Side-chain choices in a nanobody against PncC

The target is the bacterial nicotinamide-nucleotide amidohydrolase PncC: MPSLKQMASPIGGLLKERGQTVSVSESATGGLISAALLSLPGASTYFVGGATVYTQIARRGILRFNDAQVQMQGSTEQYATLAAATIREILGTDWAIGESGAAGPGGNRYGNPAGYVALAVVGPSSATRVLQTDNDDREKNMWIFAQFALELLYDTVRES

The starting binder is a nanobody of 123 residues: EVQLVESGGGLVQPGGSLRLSCAASGFTFSDYGMSWVRQAPGKGLEWIGRIFKFGGAIYNPSLESLVTISRDNSKNTLYLQMNSLRAEDTATYYCARIPFFGDANTRLDADYWGQGTTVTVSS

Modelled complex:
Amino acid sequence: MPSLKQMASPIGGLLKERGQTVSVSESATGGLISAALLSLPGASTYFVGGATVYTQIARRGILRFNDAQVQMQGSTEQYATLAAATIREILGTDWAIGESGAAGPGGNRYGNPAGYVALAVVGPSSATRVLQTDNDDREKNMWIFAQFALELLYDTVRES
Amino acid sequence: EVQLVESGGGLVQPGGSLRLSCAASGFTFSDYGMSWVRQAPGKGLEWIGRIFKFGGAIYNPSLESLVTISRDNSKNTLYLQMNSLRAEDTATYYCARIPFFGDANTRLDADYWGQGTTVTVSS
């Protein structure tokens, strides 16, 4: 498993080169996406901030979701996109990542098995991805999800 | 021209270990995820696992205790370490390149394949 710095080095370099900023809404990753992004010296040039939005209380309190948005099914591309768009607007960044999944060992209340994650990047262009690791190791899945989120961000920013 | 060339196959005794290599050329290796797939004689393709461009790996759960996928971007080389080999691990082993925006939920999604290297596990 790559280090936080190894996961972030490519995207941190690209965002710095372009003078662009990013924010993050995390759920199952627990802050690992944000931790990776800020792990590089000079990260304040591109990383504005992130939030771990793990519960419906956090959706309302941090993302300021209304009642319908709080009830939205998590672990979907639609939810991840909404979360990314919302944190992007709140923090005023060029890009944002949204993440929602089930790290395990059990599935989530939406019926997704352990190892499932939905990811979104929003900004000048947008993309979503889903991943099923077929693994119920909670901590391993958290790291895999974070790495895959940063890979999506890198690919989306580079291709924009 | 994209090329993937596997090597390191051969005859190994049960309980042994083997490391396969895949030399990549004709593209920027560090930009792509990679996978290993095997095919036992008379059988269909079996996905072994994939490695992300930045180094994390996901494995077929039935093989995870036996295999480790790694990469060395400075050498443009993908590796498969196999341990505690059994007769049922006899197969042709292929490396494959995952398309740039490939679907991570489709295990056998690949745009280029190597020729394969044969591993025989026999006493």

The site centres on the target helix running from Lys140 to Glu159, where nonpolar Ile144 and Phe148 lead into acidic Glu151, Asp155 and Glu159. Nearby lie a helix bearing Pro10, a strand bearing Leu131 and a loop bearing Asp134. The nanobody meets this surface mainly through its CDR2 and CDR3 loops. Numbering is sequential along each chain and follows no antibody scheme.

Every structure and outcome here is computed, with nothing measured in a laboratory. Each mutant is compared with its parent, the best design up to that point.

Q: Is the mutant with glycine 55 to tyrosine and alanine 57 to valine a stronger binder?

A: No, it is predicted to be weaker, so the starting design remains the parent. In CDR2, Gly55 only grazes target Pro2 and Gln147, and Ala57 grazes target Ile144. The mutant cannot be placed reliably. Larger side chains may crowd or reshape the loop, but neither substitution can be blamed alone.

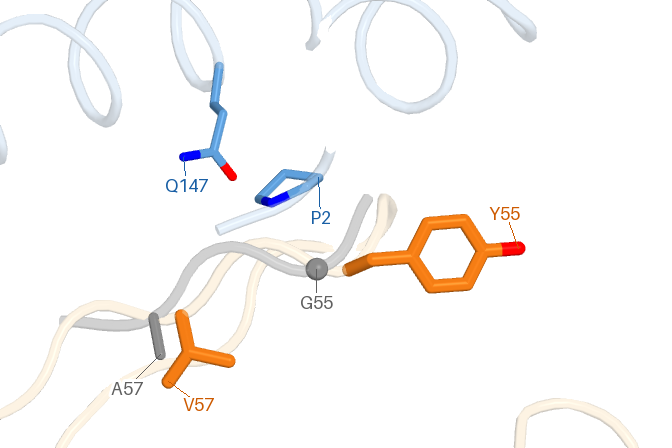
Glycine 55 to tyrosine and alanine 57 to valine, with old side chains gray, new ones orange, and target Pro2 and Gln147 blue. In every panel, a dashed line is a polar contact in that particular model; the description keeps to bonds found in a majority of the models.

Q: Is lysine 53 to leucine, together with isoleucine 58 to phenylalanine, bad news for binding?

A: No, predicted binding rises greatly, and this mutant becomes the parent. In CDR2, Lys53 has a salt bridge to target Asp155 and a backbone hydrogen bond to Glu151, but lies near the like charge of Arg158. Leu53 trades these for packing against target Pro10 and Tyr154. Ile58 touches target Leu131, Thr133 and Ile144, while Phe58 meets Thr133, Ile144 and Phe148. Relief of repulsion and better nonpolar packing may both help, though their shares cannot be separated.

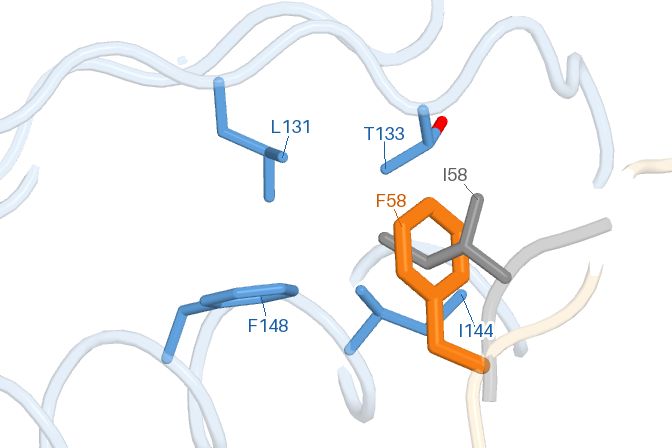
Isoleucine 58 to phenylalanine, with target Leu131, Thr133, Ile144 and Phe148.

Q: Would one expect the arginine 50 to tyrosine mutant to bind less well than the parent?

A: Yes, much weaker binding is expected. Arg50 in CDR2 rests against target Phe148 and forms a salt bridge with Glu151. Tyrosine keeps the packing and hydrogen-bonds to Glu151, but the pose shifts and binder Phe101 loses its packing against target Ala127, Asp155 and Thr156. A neutral hydrogen bond seems a poor replacement for the charge pair.

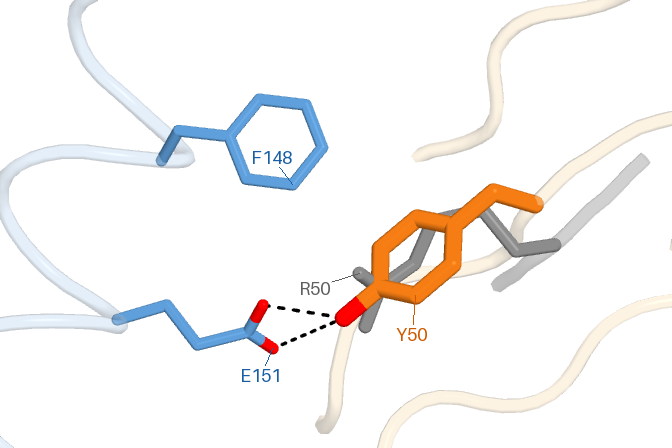
Arginine 50 to tyrosine, with target Phe148 and Glu151.

Q: What is the net effect on binding of changing glycine 102 to alanine?

A: A predicted gain, and the substitution is carried forward. Gly102 in CDR3 makes a backbone hydrogen bond to target Arg129, which Ala102 merely brushes. However, binder Ala104 now settles against target Arg129 and Leu131. Alanine allows fewer backbone shapes than glycine, so it may steady the loop in a form that helps its neighbour pack.

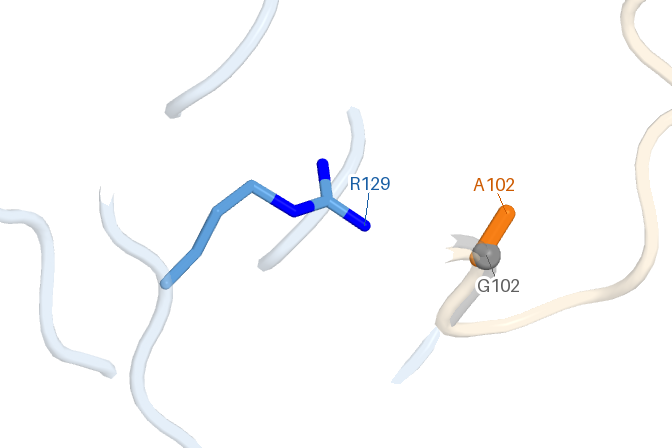
Glycine 102 to alanine, with target Arg129.

Q: Is the phenylalanine 100 to aspartate mutant a stronger binder?

A: No, it is predicted to be far weaker. The Phe100 ring in CDR3 lies across target Asp155, Arg158 and Glu159, and no dependable pose emerges with aspartate. The likely reason is that it removes a broad packing surface while bringing negative charge toward acidic residues.

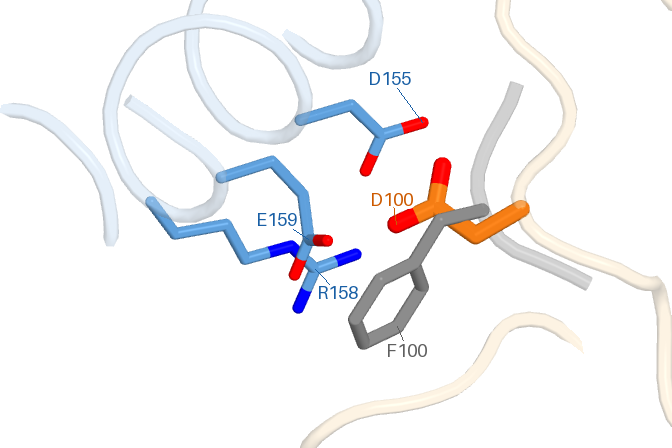
Phenylalanine 100 to aspartate, overlaid on the parent's pose, with target Asp155, Arg158 and Glu159.

Q: Is phenylalanine 54 to tyrosine bad news for binding?

A: Yes, predicted binding suffers badly. Phe54 in CDR2 nestles among target Gln6, Met7, Pro10 and Gln147. Tyrosine adds only a hydroxyl, yet the mutant's placement becomes uncertain. This niche between helices may lack room or a hydrogen-bond partner for a polar tip.

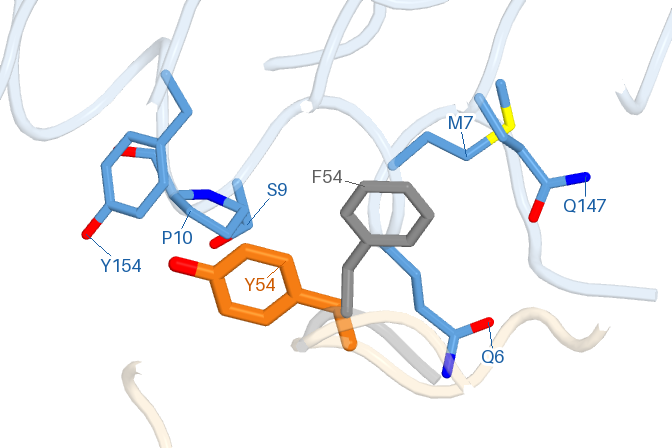
Phenylalanine 54 to tyrosine, overlaid on the parent's pose, with target residues including Gln6, Met7, Pro10 and Gln147.

Q: Would one expect the phenylalanine 52 to valine mutant to bind less well than the parent?

A: Yes, far weaker binding is expected. Phe52 in CDR2 covers Gln147, Phe148 and Glu151 on the target's central helix. The mutant has no trustworthy pose, probably because short, branched valine cannot span the same surface.

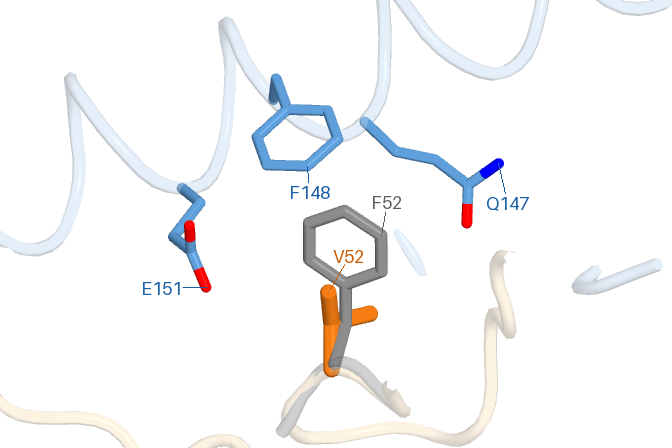
Phenylalanine 52 to valine, overlaid on the parent's pose, with target Gln147, Phe148 and Glu151.

Q: What is the net effect of changing phenylalanine 100 to tyrosine?

A: Essentially none is predicted, and the parent keeps phenylalanine. Tyr100 preserves the packing against target Asp155, Arg158 and Glu159 and adds a hydrogen bond to Arg158. The ring appears to do the work, while the new bond may only repay the cost of taking the hydroxyl from water.

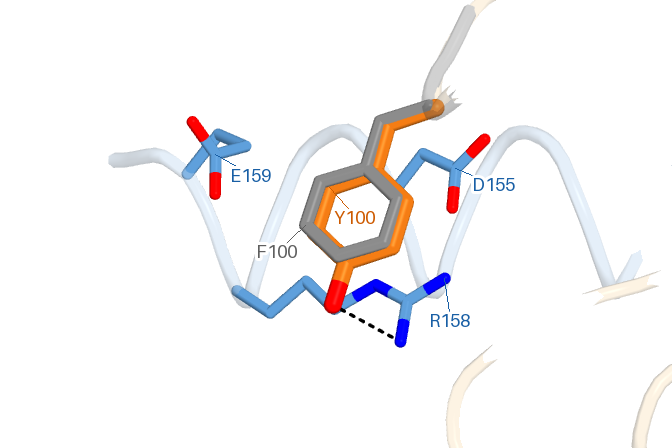
Phenylalanine 100 to tyrosine, with target Asp155, Arg158 and Glu159.

Q: Is the mutant with arginine 50 to phenylalanine and phenylalanine 54 to serine a stronger binder?

A: No, it is modelled as much weaker. It gives up both the charge that pairs with target Glu151 and the ring beside target Met7 and Pro10, and its position is unresolved. Either loss could plausibly account for the result.

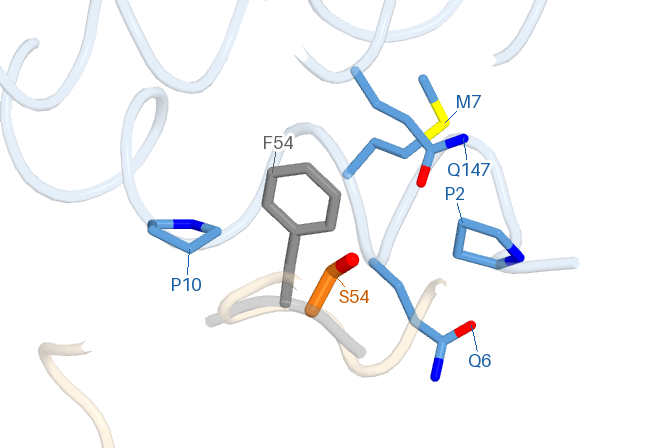
Phenylalanine 54 to serine, overlaid on the parent's pose, with target Pro2, Gln6, Met7, Pro10 and Gln147.

Q: Is phenylalanine 54 to asparagine bad news for binding?

A: Yes, predicted binding falls sharply. Asparagine offers a small polar amide where the parent sets a ring against target Met7 and Pro10, and no reliable complex results. Together with the tyrosine mutant, this suggests a preference for a wholly nonpolar side chain.

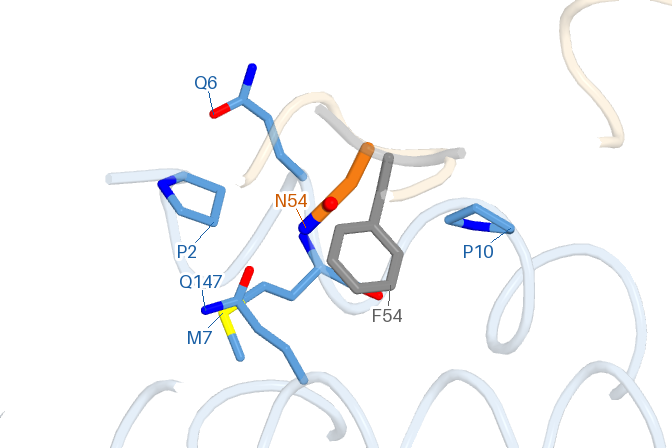
Phenylalanine 54 to asparagine, overlaid on the parent's pose, with target Pro2, Gln6, Met7, Pro10 and Gln147.

Q: Would one expect the arginine 50 to threonine mutant to bind less well than the parent?

A: Yes, a large drop is expected. The pose is too uncertain to assign new contacts, but threonine is short and neutral, so it presumably cannot replace arginine's reach to target Phe148 or its salt bridge with Glu151.

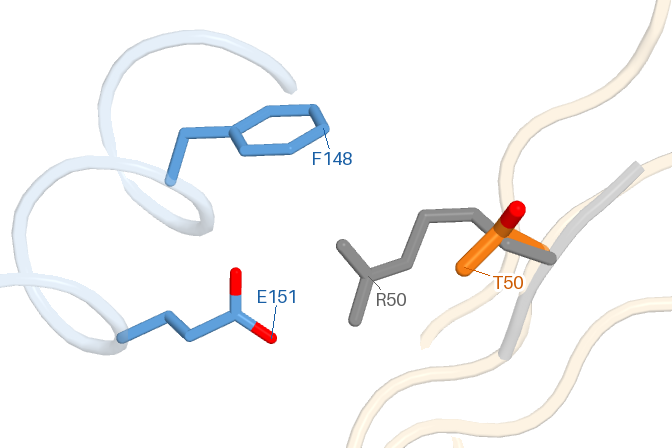
Arginine 50 to threonine, overlaid on the parent's pose, with target Phe148 and Glu151.

Q: What is the net effect of combining phenylalanine 100 to histidine with arginine 107 to threonine?

A: A large predicted loss. His100 still lies against target Asp155 and Arg158 and hydrogen-bonds to Arg158 and Glu159, though packing against Glu159 is lost. Further along CDR3, Arg107 has a salt bridge to target Asp134 and a hydrogen bond to the Gln132 backbone, whereas Thr107 makes no lasting contact. Losing that anchor is a plausible cause, but histidine may contribute.

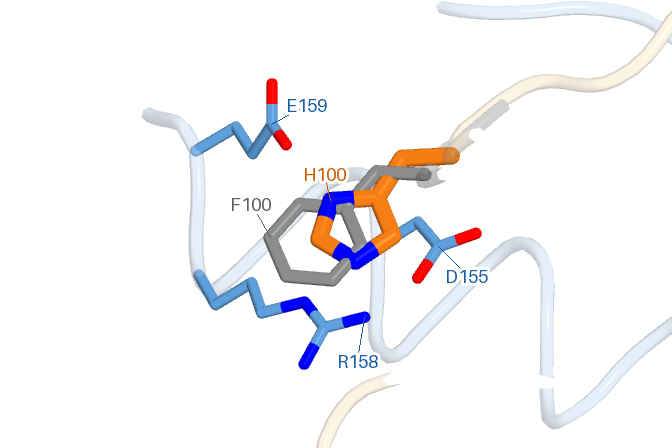
Phenylalanine 100 to histidine, with target Asp155, Arg158 and Glu159.

Q: Is the mutant with phenylalanine 52 to serine and phenylalanine 101 to methionine a stronger binder?

A: No, it is predicted to be far weaker. Phe101 in CDR3 fits against target Ala127, Leu152, Asp155, Thr156 and Glu159, while Phe52 covers the target helix around Phe148. Without these rings the binder cannot be positioned with confidence. Position 52 is already known to be sensitive in the models, so methionine's own effect stays unclear.

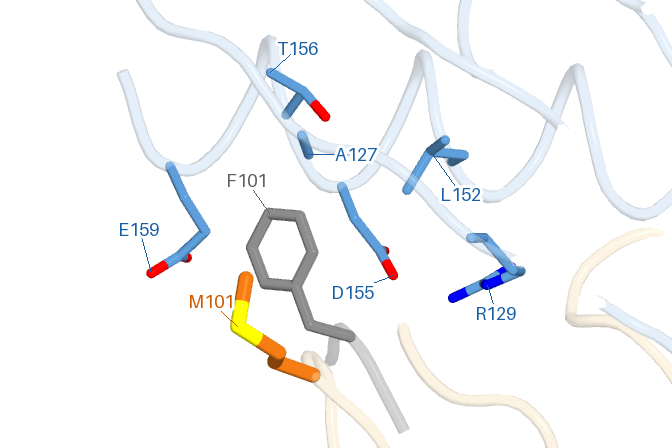
Phenylalanine 101 to methionine, overlaid on the parent's pose, with target Ala127, Arg129, Leu152, Asp155, Thr156 and Glu159.

Q: Is phenylalanine 58 to arginine bad news for binding?

A: Yes, modelled binding suffers greatly. In this parent, Phe58 sits on a largely nonpolar patch of target Leu131, Thr133, Ile144 and Phe148. Arginine yields no convincing pose, perhaps because its charge would be buried without a partner.

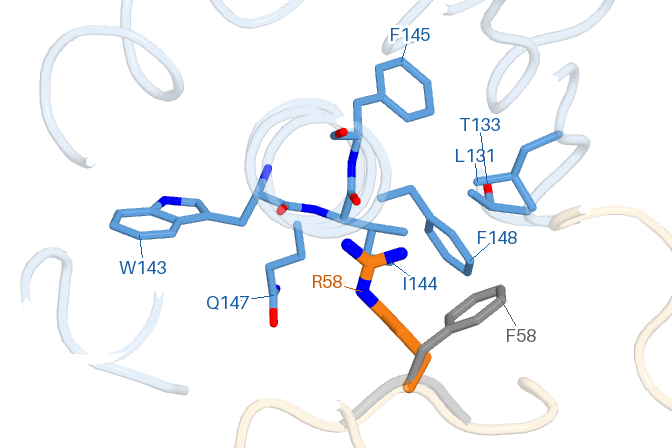
Phenylalanine 58 to arginine, overlaid on the parent's pose, with target residues including Leu131, Thr133, Ile144 and Phe148.

Q: Would one expect the arginine 50 to asparagine mutant to bind less well than the parent?

A: Yes, much weaker binding is expected. The mutant's placement is again uncertain. Asparagine can donate hydrogen bonds, but it lacks the length and charge that seem to suit target Phe148 and Glu151.

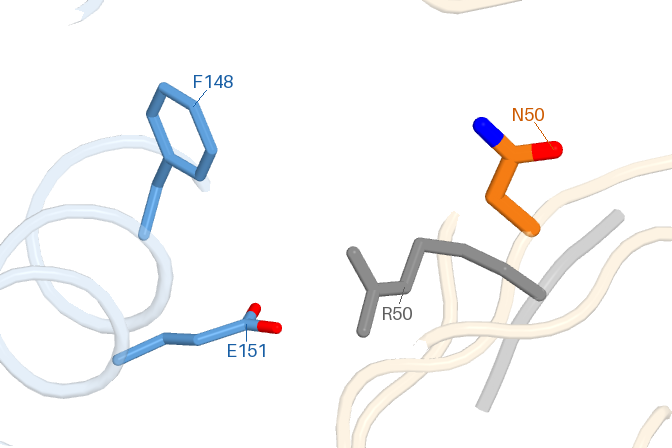
Arginine 50 to asparagine, with target Phe148 and Glu151.

Q: What is the net effect of changing arginine 50 to histidine?

A: A large loss in computed binding. His50 scarcely reaches target Glu151, and both it and binder Phe58 lose their packing against target Phe148. New contacts elsewhere, including a salt bridge from binder Asp31 to target Arg158, do not compensate. Histidine is shorter than arginine and mostly neutral, which fits the other results here.

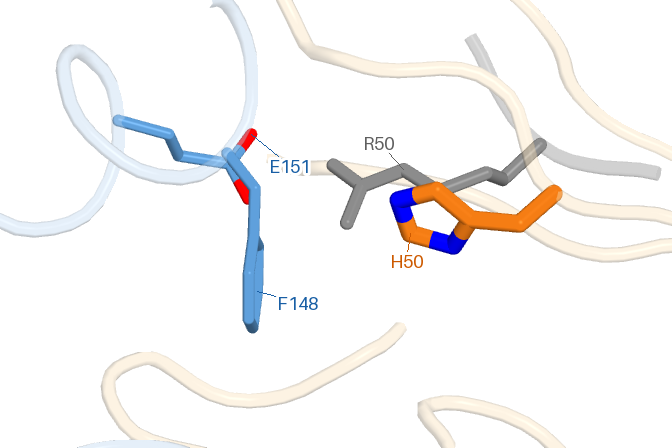
Arginine 50 to histidine, with target Phe148 and Glu151.

Q: Is the threonine 106 to asparagine mutant a stronger binder?

A: Yes, it is predicted to be stronger, and it becomes the parent. Neither residue at this CDR3 position touches the target consistently, so the contacts do not explain the gain. An effect on loop shape is possible.

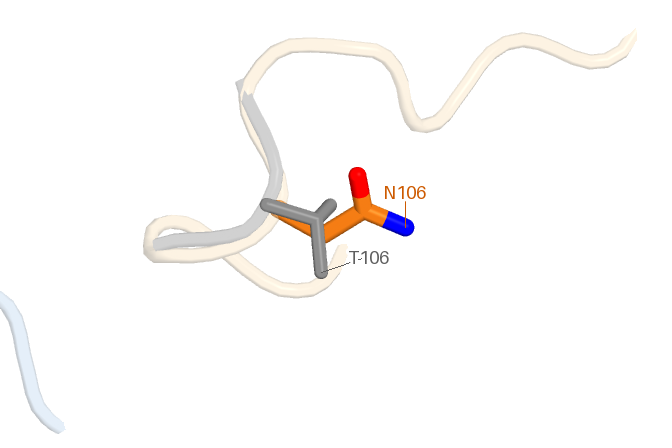
Threonine 106 to asparagine, with no target residue close enough to be drawn.

Q: Is asparagine 105 to leucine bad news for binding?

A: Yes, predicted binding drops steeply, and the parent stands. Asn105 in CDR3 leans on target Leu131 and hydrogen-bonds to the backbone of Gln132. Leucine is similar in size but its side chain cannot make that bond, which may be why no reliable pose is found.

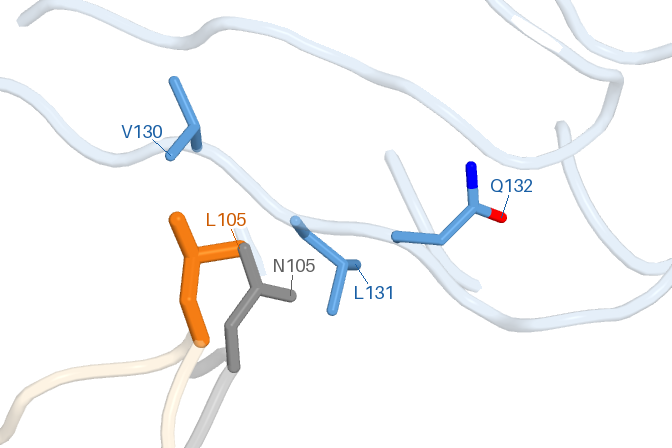
Asparagine 105 to leucine, overlaid on the parent's pose, with target Val130, Leu131 and Gln132.

The best design carries lysine 53 to leucine, isoleucine 58 to phenylalanine, glycine 102 to alanine and threonine 106 to asparagine. It is predicted to bind far better than the start, with a confidently modelled interface.

Its sequence is: EVQLVESGGGLVQPGGSLRLSCAASGFTFSDYGMSWVRQAPGKGLEWIGRIFLFGGAFYNPSLESLVTISRDNSKNTLYLQMNSLRAEDTATYYCARIPFFADANNRLDADYWGQGTTVTVSS

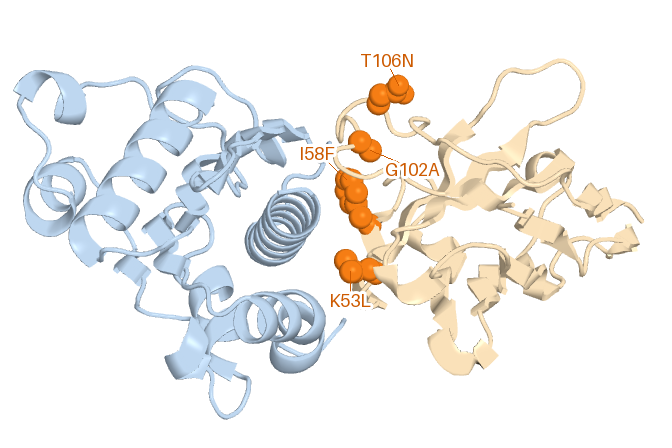
The final complex, with the target pale blue, the binder pale orange and side chains that differ from the start as orange spheres.

Against this target, the predictions favor aromatic packing supported by well-placed charges. In CDR2 they favor Phe52 on the central helix, Phe54 beside target Met7 and Pro10, and Phe58 on the patch around target Ile144 and Phe148. Nonpolar Leu53 is favored too, though it is tested only alongside Phe58. In CDR3, position 100 accepts phenylalanine or tyrosine, and Phe101 packs broadly near target Leu152.

The clearest polar preference is for binder Arg50 opposite target Glu151, where every replacement tried is predicted to be much worse. The models also favor keeping Asn105 against the backbone of target Gln132 and, less certainly, Arg107 against target Asp134. Binder Ala102 and Asn106 help with little or no direct contact.

The predictions argue against removing the charge at binder position 50, shrinking the ring at 52, adding polarity at 54, enlarging 55 and 57 together, or placing arginine at 58, aspartate at 100 or leucine at 105.